# Shaping a nanobody against a MerR-type protein from Pediococcus ethanolidurans

The surface this nanobody covers is a patchwork of helices and loops, where hydrophobic side chains lie among charged groups and exposed backbone. It belongs to the target, an HTH merR-type domain-containing protein from Pediococcus ethanolidurans.

Target sequence: MKIKDAAKLIGIPTETIYYYERAGIIPKVGRDKSGYRDYQTSDLNWLFMVKRFRQTGFSVASIKRFTDMLVSPEDHREEEKQFLNNQLAEVDQKIIALQESKAMLKYKIETFDYHLGLANDKEHPTPEKMWENPNFNLD

Starting nanobody sequence: QVQLAESGGGLVQPGGSLRLSCSASGGIFDRLRLGWYRQAPGKQRELVASIYNNGGVKTNYADSVKGRFTISRDNVEKRVYLEMNNLKPEDTAVYYCNARVLFWDYWGQGTQVTVSS

All structures and changes in binding described here are computed, not measured. Residues are numbered sequentially along each chain, without an antibody numbering scheme. Each step modifies the parent sequence, meaning the best design so far, and is judged against it.

## Step 1: R31W

Where R31W is made in CDR1, the binder's predicted affinity slips. Binder R31 forms a salt bridge with target D43, whereas the tryptophan variant cannot be placed reliably on the target. A bulky, neutral ring probably makes a poor replacement for that charge pair.

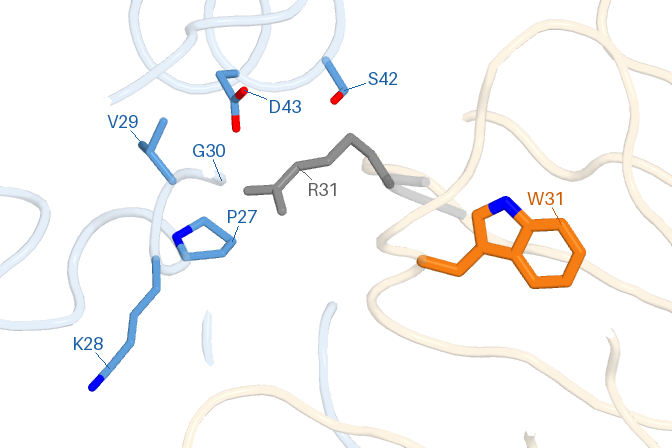
R31W near target K28, S42 and D43, with the old side chain in gray, the new one in orange and target residues in blue. Each close-up shows one of several predicted models, with close polar atoms joined by dashes; the text goes by what most predictions agree on, which may be fewer bonds.

## Step 2: D105N

The D105N variant, set against the parent sequence, is predicted to be a weaker binder. In CDR3, D105 makes a salt bridge with target R77; with asparagine, the binding geometry becomes uncertain. The two side chains are nearly the same size, which points to the lost charge as the cause.

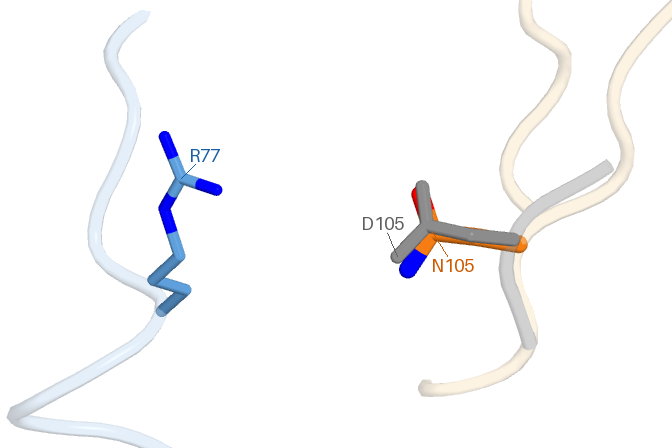
D105N beside target R77.

## Step 3: R33Y

Assuming the binder acquires R33Y in CDR1, the complex is expected to be about as stable as before. Arginine hydrogen-bonds to the backbone of target S72 and P73, but lies near the like charge of target R77. Tyrosine keeps the P73 bond and rests against that proline. Less repulsion and added packing may offset the lost S72 bond. The parent sequence keeps R33.

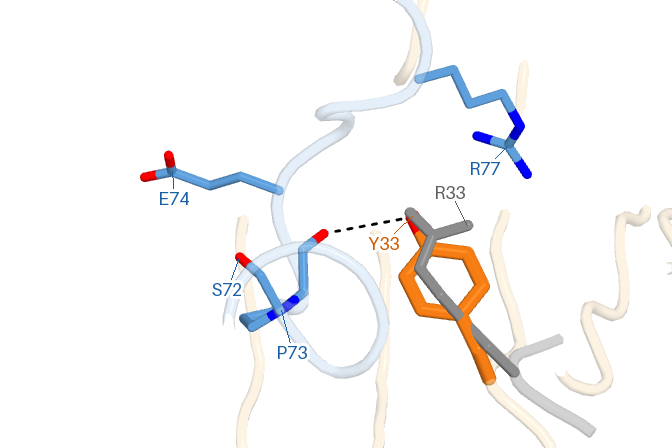
R33Y with target S72, P73, E74 and R77.

## Step 4: N98T and L102F

Together, N98T and L102F in CDR3 are expected to weaken the complex. Binder N98 only grazes target R77, while L102 nestles against the target's helical N45, W46 and M49. The variant has no dependable bound model. Phenylalanine may crowd the helix, but either substitution could be responsible.

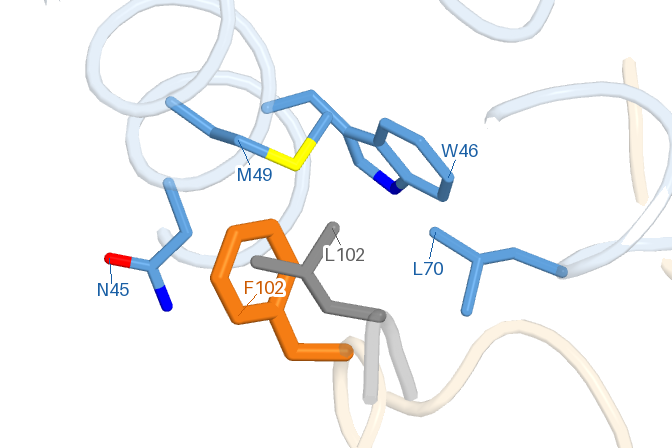
L102F with target N45, W46, M49 and L70.

## Step 5: N54L and D105F

N54L in CDR2, combined with D105F in CDR3, appears to impair modelled binding. Binder N54 lies against target P27 and hydrogen-bonds to the K28 backbone, and D105 pairs with target R77. The variant's contacts are unresolved, but neither hydrophobic side chain can supply those polar interactions. Their separate costs are unknown.

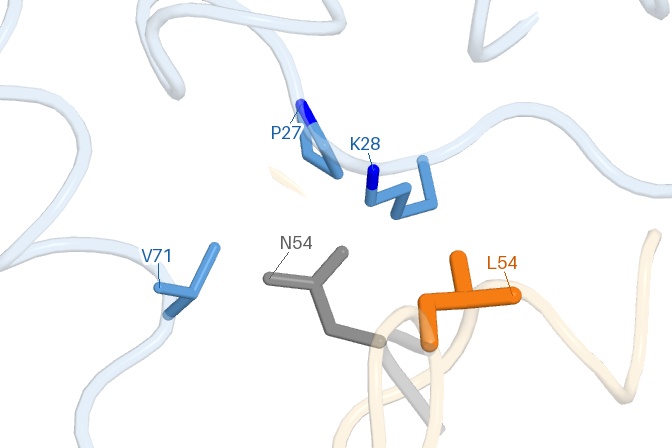
N54L near target P27, K28 and V71.

## Step 6: L102Q

Where L102Q is made, computed affinity falls. Leucine's fit against target N45, W46 and M49 gives way to an uncertain complex. A polar amide is probably ill suited to the nonpolar faces of tryptophan and methionine.

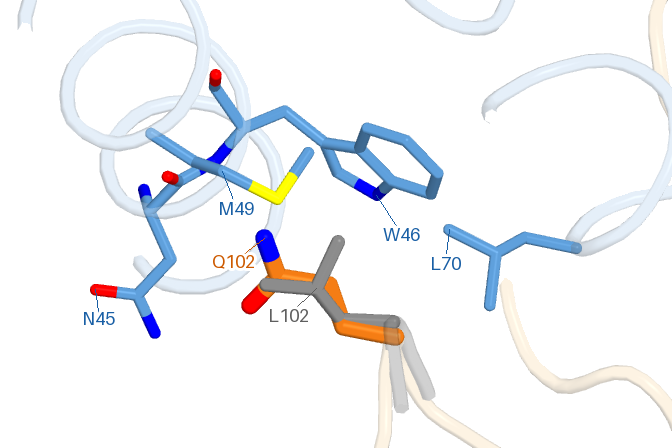
L102Q with target N45, W46, M49 and L70.

## Step 7: S50I

The S50I variant is a weaker predicted binder than the parent sequence. In CDR2, S50 hydrogen-bonds to the backbone of target P73. Isoleucine removes the hydroxyl and adds branched bulk, either of which may explain why no clear binding mode emerges.

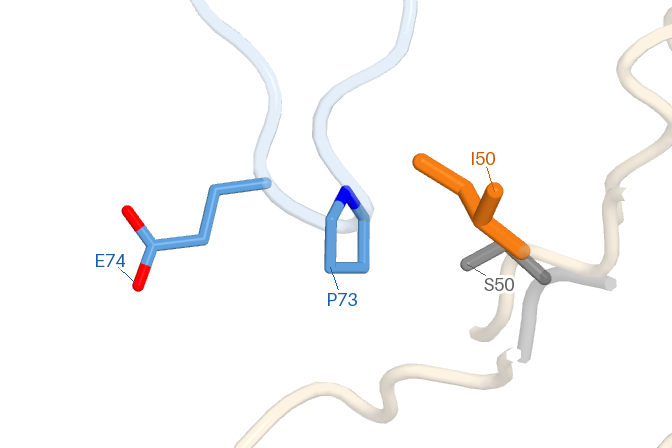
S50I beside target P73 and E74.

## Step 8: S50R

If the binder acquires S50R, the complex is predicted to be less stable. Serine's bond to target P73 has no identifiable replacement, since the variant's placement is unreliable. Arginine can donate hydrogen bonds, but is probably too long to do so here.

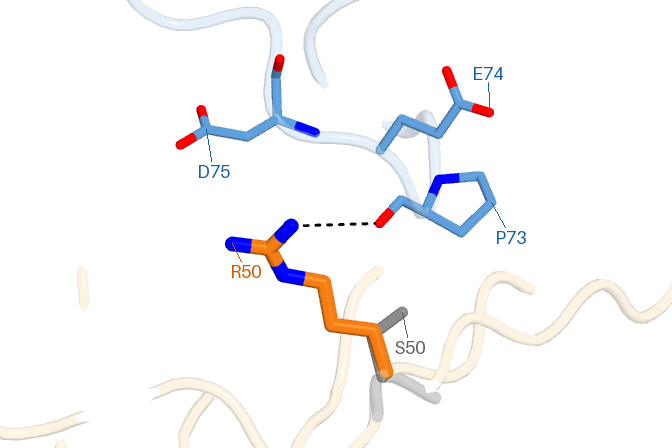
S50R beside target P73, E74 and D75.

## Step 9: S50L

S50L is expected to weaken the complex, and it too leaves the binder's position unsettled. Three larger side chains have now fared worse than serine, suggesting that the approach to target P73 favors a small hydrogen-bonding residue.

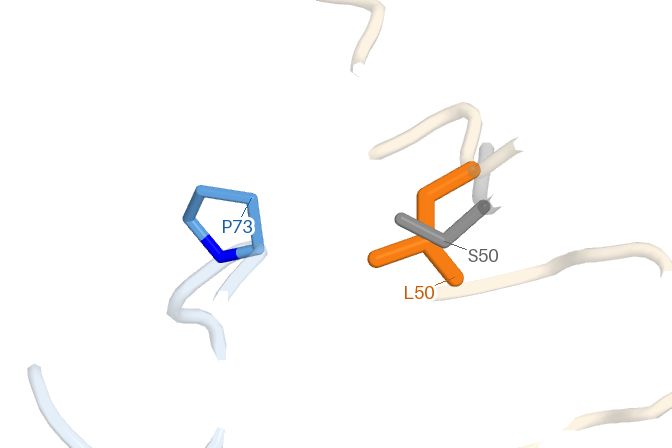
S50L beside target P73.

## Step 10: L102P

L102P appears to impair predicted binding. No trustworthy arrangement replaces leucine's packing against target N45, W46 and M49. Proline has less reach and restricts the backbone, so it may both reduce contact and distort CDR3.

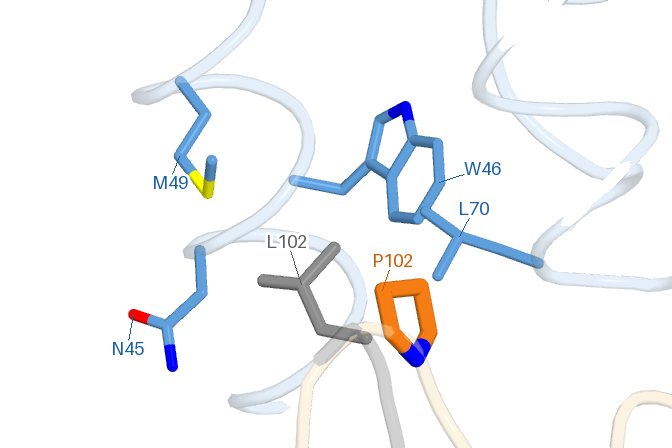
L102P with target N45, W46, M49 and L70.

## Step 11: G55S and F103R

Where G55S in CDR2 and F103R in CDR3 are made together, modelled affinity drops. Binder G55 scarcely meets target K28, while F103 leans on target M49. The variant's interface is poorly defined. A charge beside methionine is a plausible liability, although this step cannot separate the substitutions.

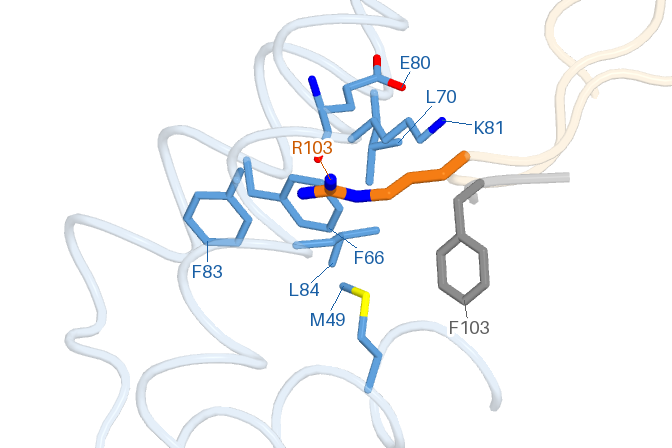
F103R, overlaid on the earlier design's pose, near target M49, F66, L70 and L84.

## Step 12: R33K

The R33K variant, set against the parent sequence, is predicted to be a stronger binder. Arginine bonds to the backbone of target S72 and P73; lysine bonds to that of L70 and S72, and its charge is no longer close to target R77.

Tyrosine also avoids that repulsion, so the advantage may lie in doing so while still offering a charged donor to backbone carbonyls. R33K enters the parent sequence.

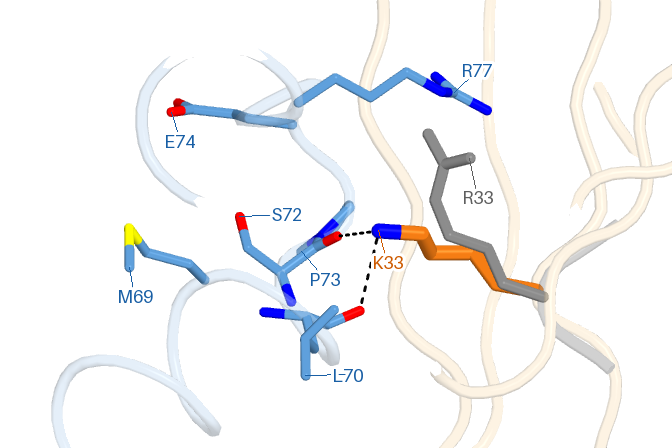
R33K with target L70, S72, P73 and R77.

## Step 13: F103V

Assuming the binder acquires F103V, the complex is expected to be less stable. In the current parent sequence, F103 packs against target M49 and F66. Valine only brushes target F66 and L70, and seems too short to fill this hydrophobic patch.

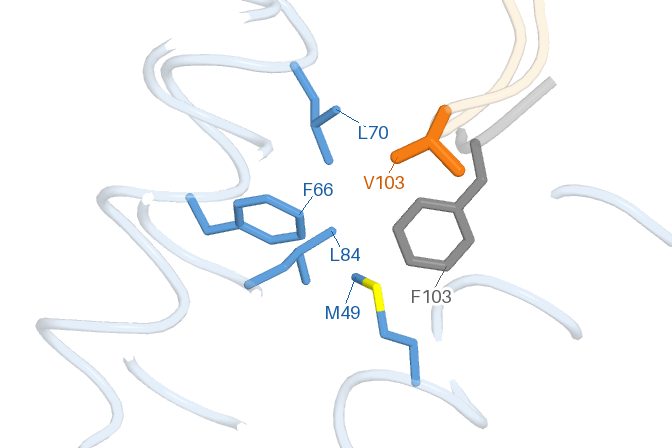
F103V among target M49, F66, L70 and L84.

## Step 14: F103I

F103I is expected to weaken the complex. Isoleucine does pack against target F66 and L70, but gives up phenylalanine's contact with M49. Hydrophobicity alone seems insufficient, and the ring's reach and flat shape probably matter.

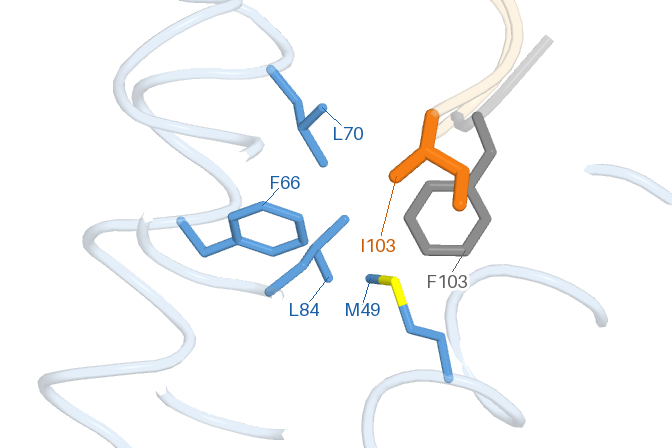
F103I among target M49, F66, L70 and L84.

## Step 15: F103R

F103R alone appears to impair predicted binding severely. Phenylalanine sits against target M49 and F66, whereas the arginine variant finds no convincing placement. The likely reason is the cost of burying a charge among nonpolar side chains. The parent sequence retains F103.

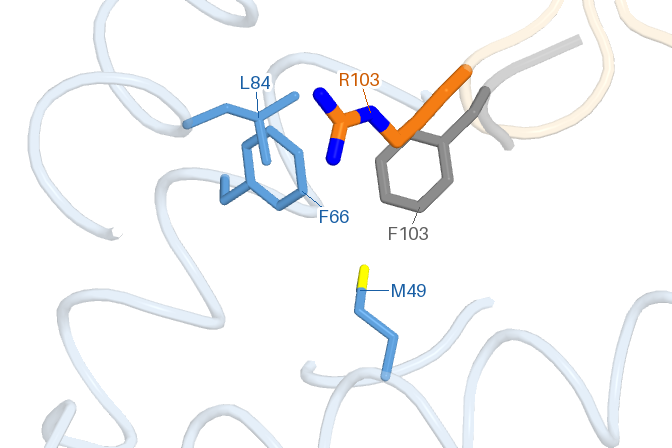
F103R, overlaid on the earlier design's pose, near target M49, F66 and L84.

## Step 16: I28D and D105E

Where I28D in CDR1 and D105E in CDR3 are made together, predicted affinity climbs. Binder D28 keeps isoleucine's packing against target Q40 and adds a hydrogen bond to target S42, while the longer E105 preserves the salt bridge with target R77. Elsewhere, binder W104 gains contact with target N45, and binder N98 loses a hydrogen bond that it makes to R77 in the parent sequence.

Aspartate may suit its polar surroundings, and glutamate may let CDR3 settle differently, but neither can be credited alone. Both are carried forward.

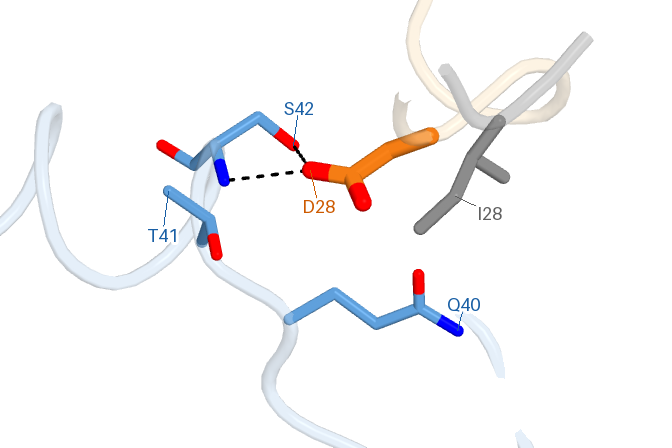
I28D beside target Q40, T41 and S42.

## Step 17: L32F

The L32F variant is computed to be a stronger binder than the parent sequence. Neither leucine nor phenylalanine at this CDR1 position touches the target consistently, so the contacts do not explain the gain. L32F is kept.

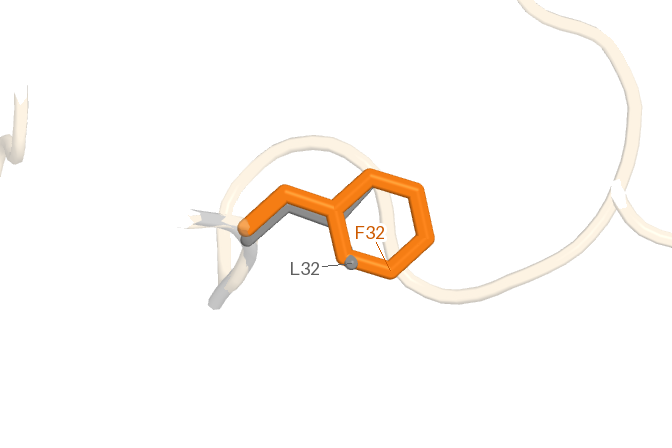
L32F, with no target residue near enough to be drawn.

## The design with I28D, L32F, R33K and D105E

The best design carries these four substitutions. It is predicted to bind far better than the starting nanobody, though confidence in its modelled interface is moderate.

Final sequence: QVQLAESGGGLVQPGGSLRLSCSASGGDFDRFKLGWYRQAPGKQRELVASIYNNGGVKTNYADSVKGRFTISRDNVEKRVYLEMNNLKPEDTAVYYCNARVLFWEYWGQGTQVTVSS

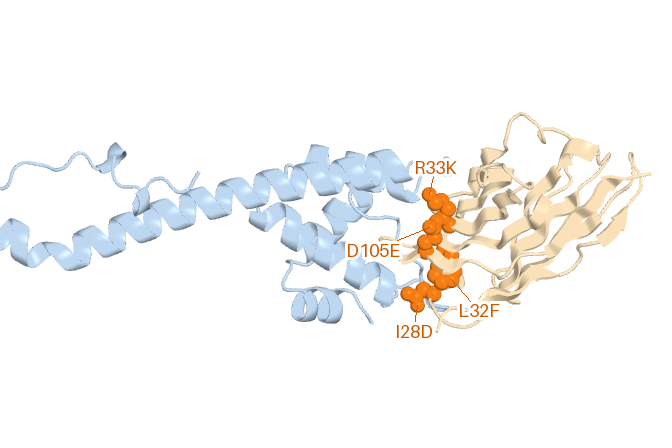
The whole final complex, with the target in pale blue, the binder in pale orange and side chains that differ from the start as orange spheres.

## What this target wants from a binder

The predictions favor a hydrophobic pair in CDR3: leucine at binder position 102 against target N45, W46 and M49, and phenylalanine at 103 against target M49, F66 and L84. Around them they favor complementary charges, with binder R31 facing target D43 and an acidic residue at 105 facing target R77. Binder R100 also pairs with target E80, although no step tests it.

Along the target's backbone, the models prefer hydrogen-bond donors of suitable length: lysine at binder position 33 and a small serine at 50. They also favor binder D28 and E105, tested only as a pair, and F32, for reasons that remain unclear.

The predictions argue against enlarging binder position 50, removing the charge at 31 or 105, placing glutamine or proline at 102, and shrinking position 103 or, especially, putting arginine there.